The target was the Enkurin domain of human Enkurin: KRNEEIKKAQEDYDRYIQENLKKAAMKRLSDEEREAVLQGLKKNWEEVHKEFQSLSVFIDSIPKKIRKQRLEEEMKQLEHDIGIIEKHKIIYI

The starting design was a minibinder of 93 residues: SDEEVRRLRRELLRRLREYARAAGARSLSIEGEPDASEAEPLEDAVAIVRVALEMKRAGVLTLEPAPDGPNRDSVEAHPDDNGNIVHTFSVAN

Co-folded model of the target and the binder:
Amino acid sequence: KRNEEIKKAQEDYDRYIQENLKKAAMKRLSDEEREAVLQGLKKNWEEVHKEFQSLSVFIDSIPKKIRKQRLEEEMKQLEHDIGIIEKHKIIYI
Amino acid sequence: SDEEVRRLRRELLRRLREYARAAGARSLSIEGEPDASEAEPLEDAVAIVRVALEMKRAGVLTLEPAPDGPNRDSVEAHPDDNGNIVHTFSVAN
């Protein structure tokens, strides 16, 4: 029974090592890389939001209305993307 | 319906292939809920790879080209160490 426990511990360790080798072959996004991506997305959101605010007071043409709608859609996409990156702590790419 | 789910999955896989090839990514692994359908993790995968491509183009991420990849596309679901379902999406070179 002690020999079985030792054998299982060795098998668990070997499995852990093999799993880490497989994950190392797939590049894991580091915490620093994930944070950089999040900051990039948030910066993009702020830039779009600033442009959106510059248009929102006086909508006097169809091209402005269309541009305002596109900026709203872009902000929604960025908010969704930020949520996806925050949701997934473990990403191998 | 089952038919709509199949159509959505096929469309999402096509988008994943396009973004992954543009980014130079060979595969992507993310966690999912134990009983979630494959569509939810696939939607997130498409968003993540698209964001990775955008961040690579912006100089925020460095994505190294994978060496020779698998001979065919694959989508696999399996548990990780903690029992979470991990979905691995691989794109053939």

The site combined helices and loops. The binder's second helix lay against a largely hydrophobic surface that included target Val37, Leu41, Ile84 and Ile91, bordered by the target's charged Asp81 and Lys87. Its first strand ran beside target Met26, Tyr92 and Ile93.

All structures and binding changes here were computed by a model that judged predicted interfaces, and none was measured. Residues belong to the binder unless assigned to the target.

## Round 1: positions 55 and 66

The pair p.Met55Phe + p.Ala66Ser was expected to make little difference. On the second helix, Phe55 covered target Val37, Gly40 and Leu41 just as methionine had, suggesting that either large hydrophobic side chain fitted there. Loop residue Ser66 gained a hydrogen bond to the backbone of target Ala24, without evident benefit. The starting design remained the running best.

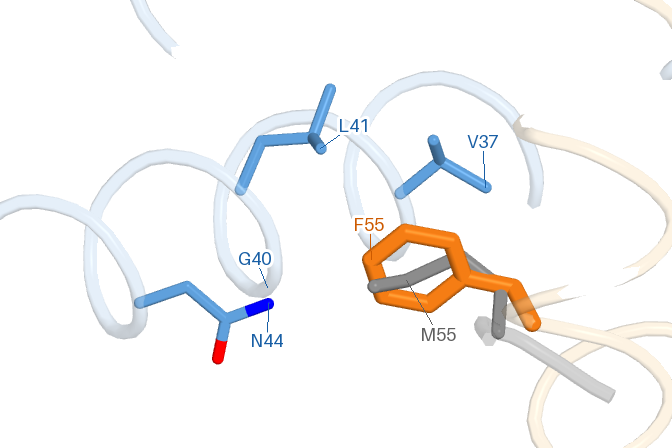
The p.Met55Phe mutation, with the old side chain gray, the new one orange, and target Val37, Gly40, Leu41 and Asn44 blue. These views use one predicted model apiece and draw its polar contacts as dashes; the text goes by what most predictions agree on, which may be fewer bonds.

## Round 2: positions 33, 61 and 66

Three loop mutations, p.Glu33Pro + p.Leu61Ile + p.Ala66Ser, left predicted binding about the same. Leu61 had reached target Leu29, Glu33 and Val37, whereas isoleucine, which branches nearer the backbone, kept only the last two. Positions 33 and 66 made no lasting contact, although Arg26 now met target Ala24 and Ala25. Nothing was carried forward.

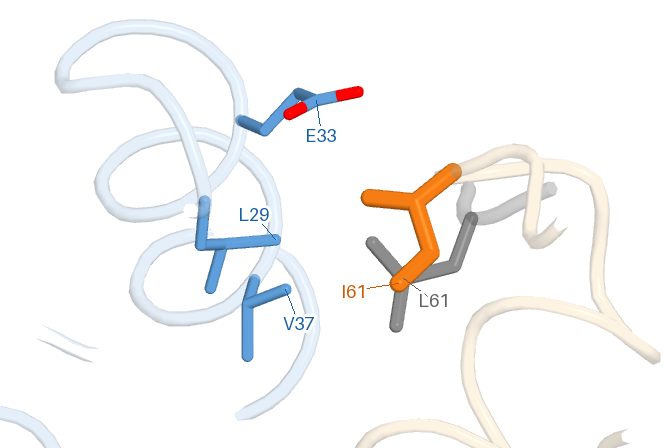
The p.Leu61Ile mutation beside target Leu29, Glu33 and Val37.

## Round 3: positions 26, 29 and 55

The combination p.Arg26Tyr + p.Ser29Met + p.Met55Ile was expected to hurt badly and was dropped. The binder could no longer be placed reliably. Arg26 had made no steady contact, but Ser29 had joined the first strand to target Tyr92 through a backbone hydrogen bond. A long methionine may have crowded that pairing, or isoleucine may have fitted poorly against target Val37, Gly40 and Leu41.

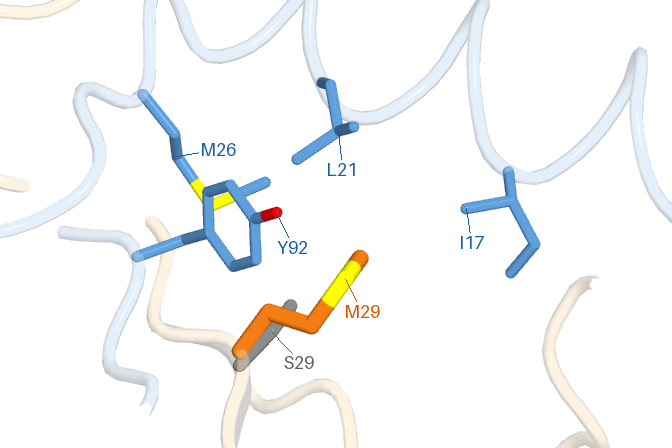
An overlay of p.Ser29Met, with target Ile17, Leu21, Met26 and Tyr92.

## Round 4: positions 52 and 66

Together, p.Ala52Leu + p.Ala66Ser were expected to help. Ala52, on the second helix, had only grazed target Ile93. Leucine packed against it, and neighboring Val51 gained contact with target Ile85. Ser66 made no steady contact, so filling a hydrophobic gap was a plausible explanation, although leucine was not tested alone. Both mutations entered the running best.

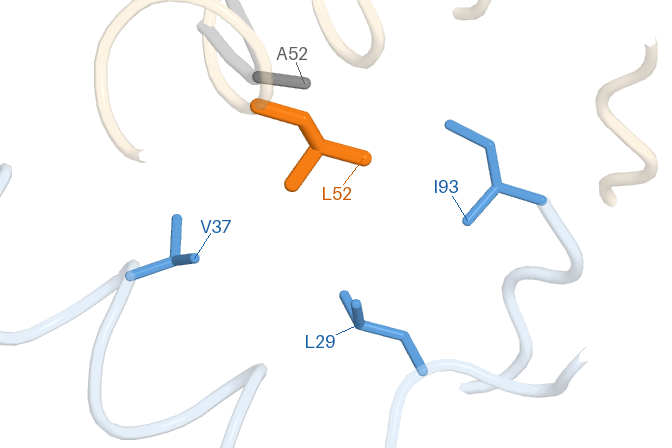
The p.Ala52Leu mutation among target Leu29, Val37 and Ile93.

## Round 5: positions 55 and 61

Adding p.Met55Phe + p.Leu61Ile was expected to hurt, though with some doubt. Phe55 added target Leu41 to the contacts methionine made in this background, while Ile61 gave up target Leu29. Nearby, Leu52 reached target Leu29 and Leu63 met target Ile93, but Val51 lost target Ile85. These trades did not clearly explain the result, and the running best stood.

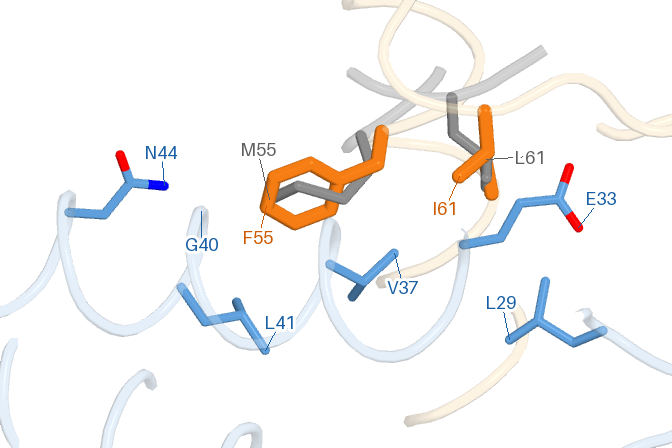
The p.Met55Phe + p.Leu61Ile pair with target Leu29, Glu33, Val37, Gly40 and Leu41.

## Round 6: positions 30, 64 and 67

With p.Ile30Thr + p.Glu64Trp + p.Pro67Phe, the expected harm was large. No trustworthy pose emerged, and the set was discarded. Ile30, on the first strand, had rested against target His88 and Ile91. In the loop, Glu64 had formed a salt bridge with target Lys27, and Pro67 had touched target Ala25. A smaller, polar threonine may have weakened the strand's packing, or the two aromatic rings may have crowded the loop.

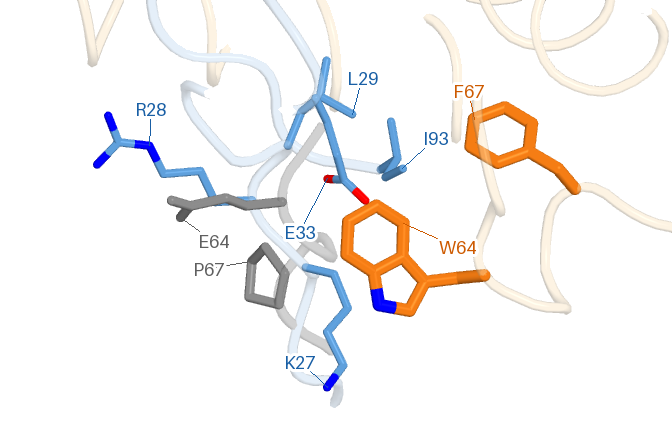
An overlay of p.Glu64Trp + p.Pro67Phe, with target Lys27, Arg28, Leu29, Glu33 and Ile93.

## Round 7: positions 64 and 78

The mutations p.Glu64Gln + p.His78Phe were expected neither to help nor to hurt. Neutral Gln64 lost the salt bridge to target Lys27, while Phe78, on the second strand, found new packing against target Tyr16. The loss and gain may have cancelled, or both may have mattered little. Neither mutation was kept.

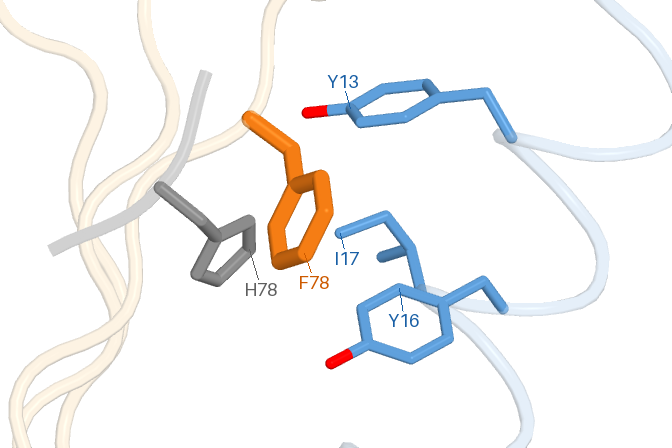
The p.His78Phe mutation near target Tyr13, Tyr16 and Ile17.

## Round 8: positions 54, 55, 61 and 67

The set p.Glu54Gln + p.Met55Phe + p.Leu61Ile + p.Pro67Ala was expected to help, and it became the running best. Phe55 and Ile61 made the same contacts as in round 5, and Leu52 and Leu63 again gained target Leu29 and Ile93, respectively. This time Val51 held on to target Ile85. Gln54 brushed target Asn44, and Ala67 gave up proline's contact with target Ala25.

Only p.Glu54Gln + p.Pro67Ala separated this variant from round 5, so one or both made the difference. Glu54 had no steady contact in the previous running best, but it had sat near target Asp81 in the starting design, so removing its charge may have eased repulsion. Alanine may also have relaxed the loop.

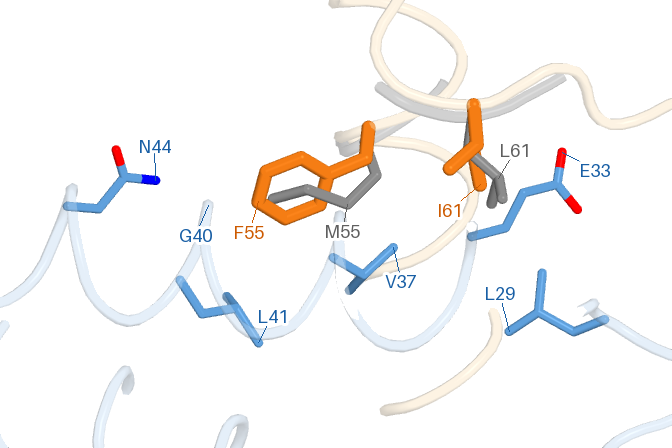
The p.Met55Phe + p.Leu61Ile pair beside target Leu29, Glu33, Val37, Gly40, Leu41 and Asn44.

## Round 9: positions 29, 55 and 78

Introducing p.Ser29Ala + p.Phe55Ala + p.His78Val was expected to hurt, so the running best was retained. Ala29 preserved the hydrogen bond to target Tyr92, which used only backbone atoms. Val78 kept target Tyr16 and Glu19 but lost target Arg15, which paired with Glu76. Ala55 lost target Gly40 and Leu41 and scarcely reached target Val37, while Leu52 slipped off target Leu29. Reduced hydrophobic coverage seemed the likeliest cause, though it was not isolated.

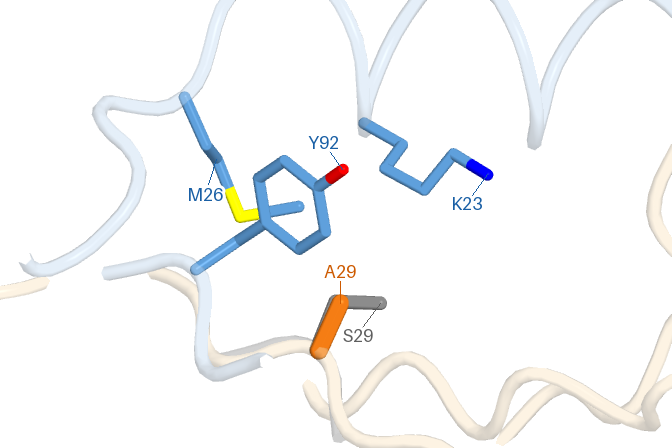
The p.Ser29Ala mutation with target Lys23, Met26 and Tyr92.

## Round 10: positions 27, 52, 74 and 90

For p.Ser27Leu + p.Leu52Ile + p.Ser74Tyr + p.Ser90Gln, the expectation was severe harm. The binder's placement became uncertain, and none was adopted. Ser27 had sat against target Met26, Leu52 against target Leu29, and Ser74 and Ser90 just within reach of target Lys22. Enlarging three strand serines may have caused crowding, and isoleucine, less favorable in helices than leucine, may have disturbed the packing at position 52.

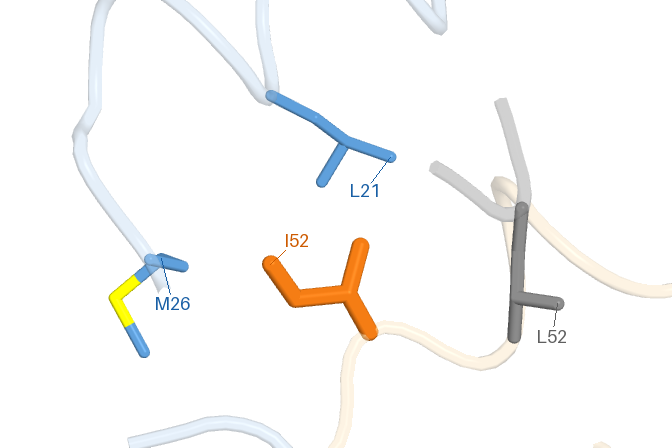
An overlay of p.Leu52Ile, with target Leu21 and Met26.

## Round 11: positions 27 and 51

The pair p.Ser27Met + p.Val51Arg was expected to hurt greatly. It gave no dependable pose and was set aside. Val51 had nestled among target Leu41, Asp81 and Ile85. Arginine could in principle pair with that aspartate, but its long, charged side chain may not have fitted between the hydrophobic neighbors. Extra bulk at position 27, beside target Met26, could equally have been responsible.

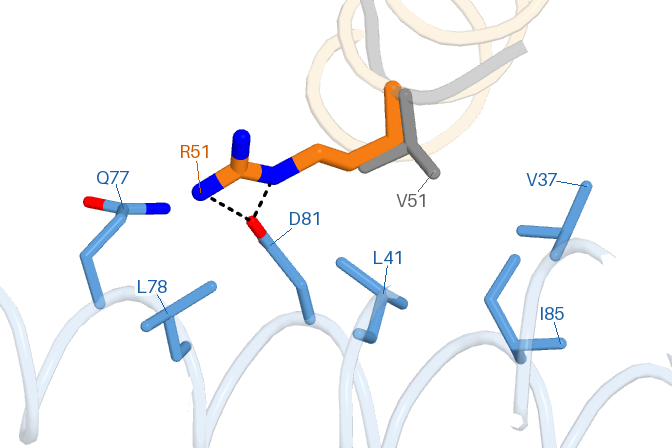
The p.Val51Arg mutation among target Val37, Leu41, Gln77, Leu78, Asp81 and Ile85.

## Round 12: positions 50, 61 and 64

Combining p.Arg50Leu + p.Ile61Asn + p.Glu64Thr brought a steep predicted loss. No convincing complex was found, and the running best stayed. Leucine could not reproduce the salt bridge from helical Arg50 to target Asp81, and polar asparagine was probably a poor substitute for Ile61 against target Val37. Glu64 had been only in marginal contact with target Lys27, making it a less likely cause.

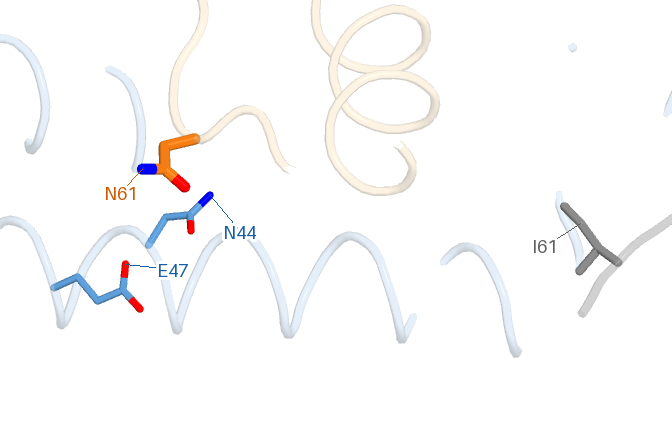
An overlay of p.Ile61Asn, with target Asn44 and Glu47.

## Round 13: positions 70, 80 and 87

The trio p.Pro70Ala + p.Asp80Ser + p.His87Trp was expected to help, and all three joined the running best. None of the old residues had made steady contact. Afterward, Ser80 on the second strand lightly touched target Tyr13, while Ala70 in a loop and Trp87 on the third strand still had no regular partner. Ser29 even lost its packing on target Tyr92, and Glu31 a backbone hydrogen bond to target His88. The contacts did not explain the gain.

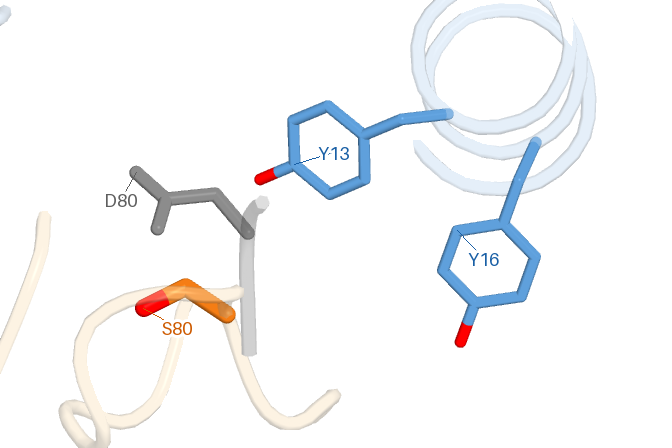
The p.Asp80Ser mutation near target Tyr13 and Tyr16.

## Round 14: positions 29, 66 and 88

After p.Ser29Val + p.Ser66Ala + p.Thr88Val, expected binding was essentially unchanged. Val29 kept the backbone hydrogen bond to target Tyr92 and added packing against it, so a modest hydrophobic side chain appeared acceptable. Ala66 skimmed target Ala24, Val88 skimmed target Ile17 and Asn20, and Ala67 gained a backbone hydrogen bond to target Ala24. The added contacts brought no clear advantage, and the mutations were left behind.

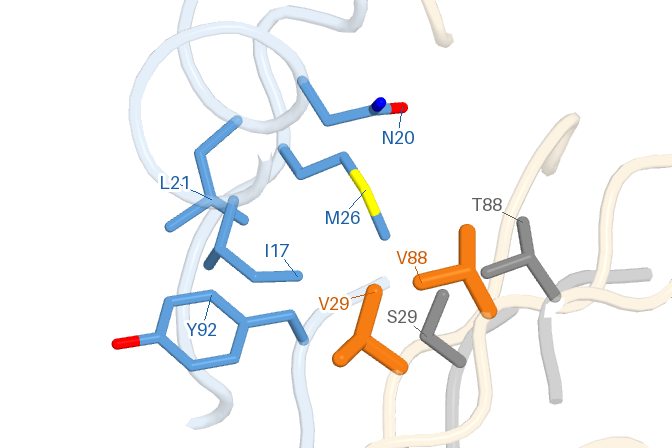
The p.Ser29Val + p.Thr88Val pair with target Ile17, Asn20, Leu21, Met26 and Tyr92.

## Round 15: positions 27, 50, 76 and 90

The set p.Ser27Val + p.Arg50His + p.Glu76Trp + p.Ser90Asp was expected to hurt severely and was not kept. The binder shifted. Val27 lost target Met26, His50 lost the salt bridge to target Asp81, and Ala25 and Leu28 left target Ile93. Where Glu76 had grazed target Asn20, tryptophan packed on target Gln18, Glu19 and Lys22, while position 90 remained without a partner. The new contacts apparently could not replace those lost at the original site.

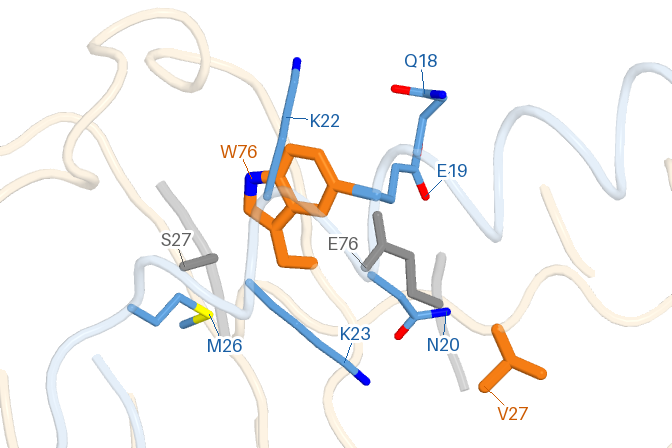
An overlay of p.Glu76Trp + p.Ser27Val, with target Gln18, Glu19, Asn20, Lys22, Lys23 and Met26.

## The overall best and its lessons

The best design was the variant from round 13: SDEEVRRLRRELLRRLREYARAAGARSLSIEGEPDASEAEPLEDAVAIVRVLLQFKRAGVITLEPSADGANRDSVEAHPSDNGNIVWTFSVAN

It carried p.Ala52Leu + p.Glu54Gln + p.Met55Phe + p.Leu61Ile + p.Ala66Ser + p.Pro67Ala + p.Pro70Ala + p.Asp80Ser + p.His87Trp. Its interface was modelled with confidence, and it was predicted to bind far better than the starting design.

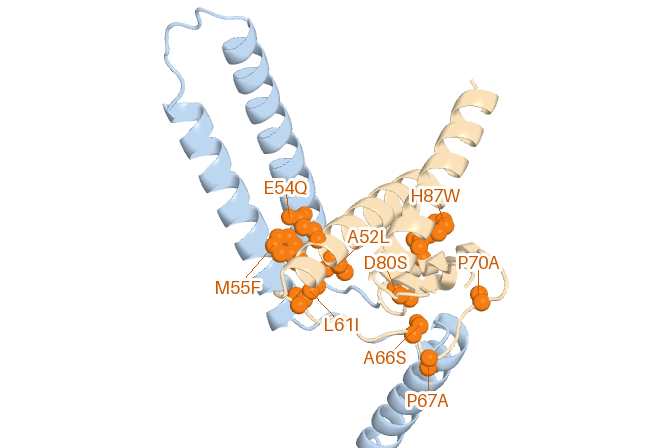
The whole final complex, with the target pale blue, the binder pale orange and the side chains that differ from the start as orange spheres.

The predictions favored a continuous hydrophobic face. On the second helix, Ile48 met target Ile84, His88 and Ile91, compact Val51 met target Leu41 and Ile85, and Leu52 spanned target Leu29 and Ile93. Position 55 suited a large nonpolar residue, methionine or phenylalanine, over target Val37 and Gly40, and position 61 accepted leucine or isoleucine. Ala25, Leu28 and Leu63 gathered around target Ile93.

Along the first strand, the favored designs kept small Ser27 beside target Met26, a backbone hydrogen bond from position 29 to target Tyr92, and hydrophobic Ile30. Complementary charges lined the edge, with Glu40 and Asp44 facing target Lys87 and Arg50 facing target Asp81, while position 54 was neutral in the best design.

The predictions disfavored variants with larger residues at position 27, polar or charged ones at 30, 51 or 61, alanine at 55, or a replacement for Arg50. Each of those changes came with other mutations, so these remained cautions drawn from combinations.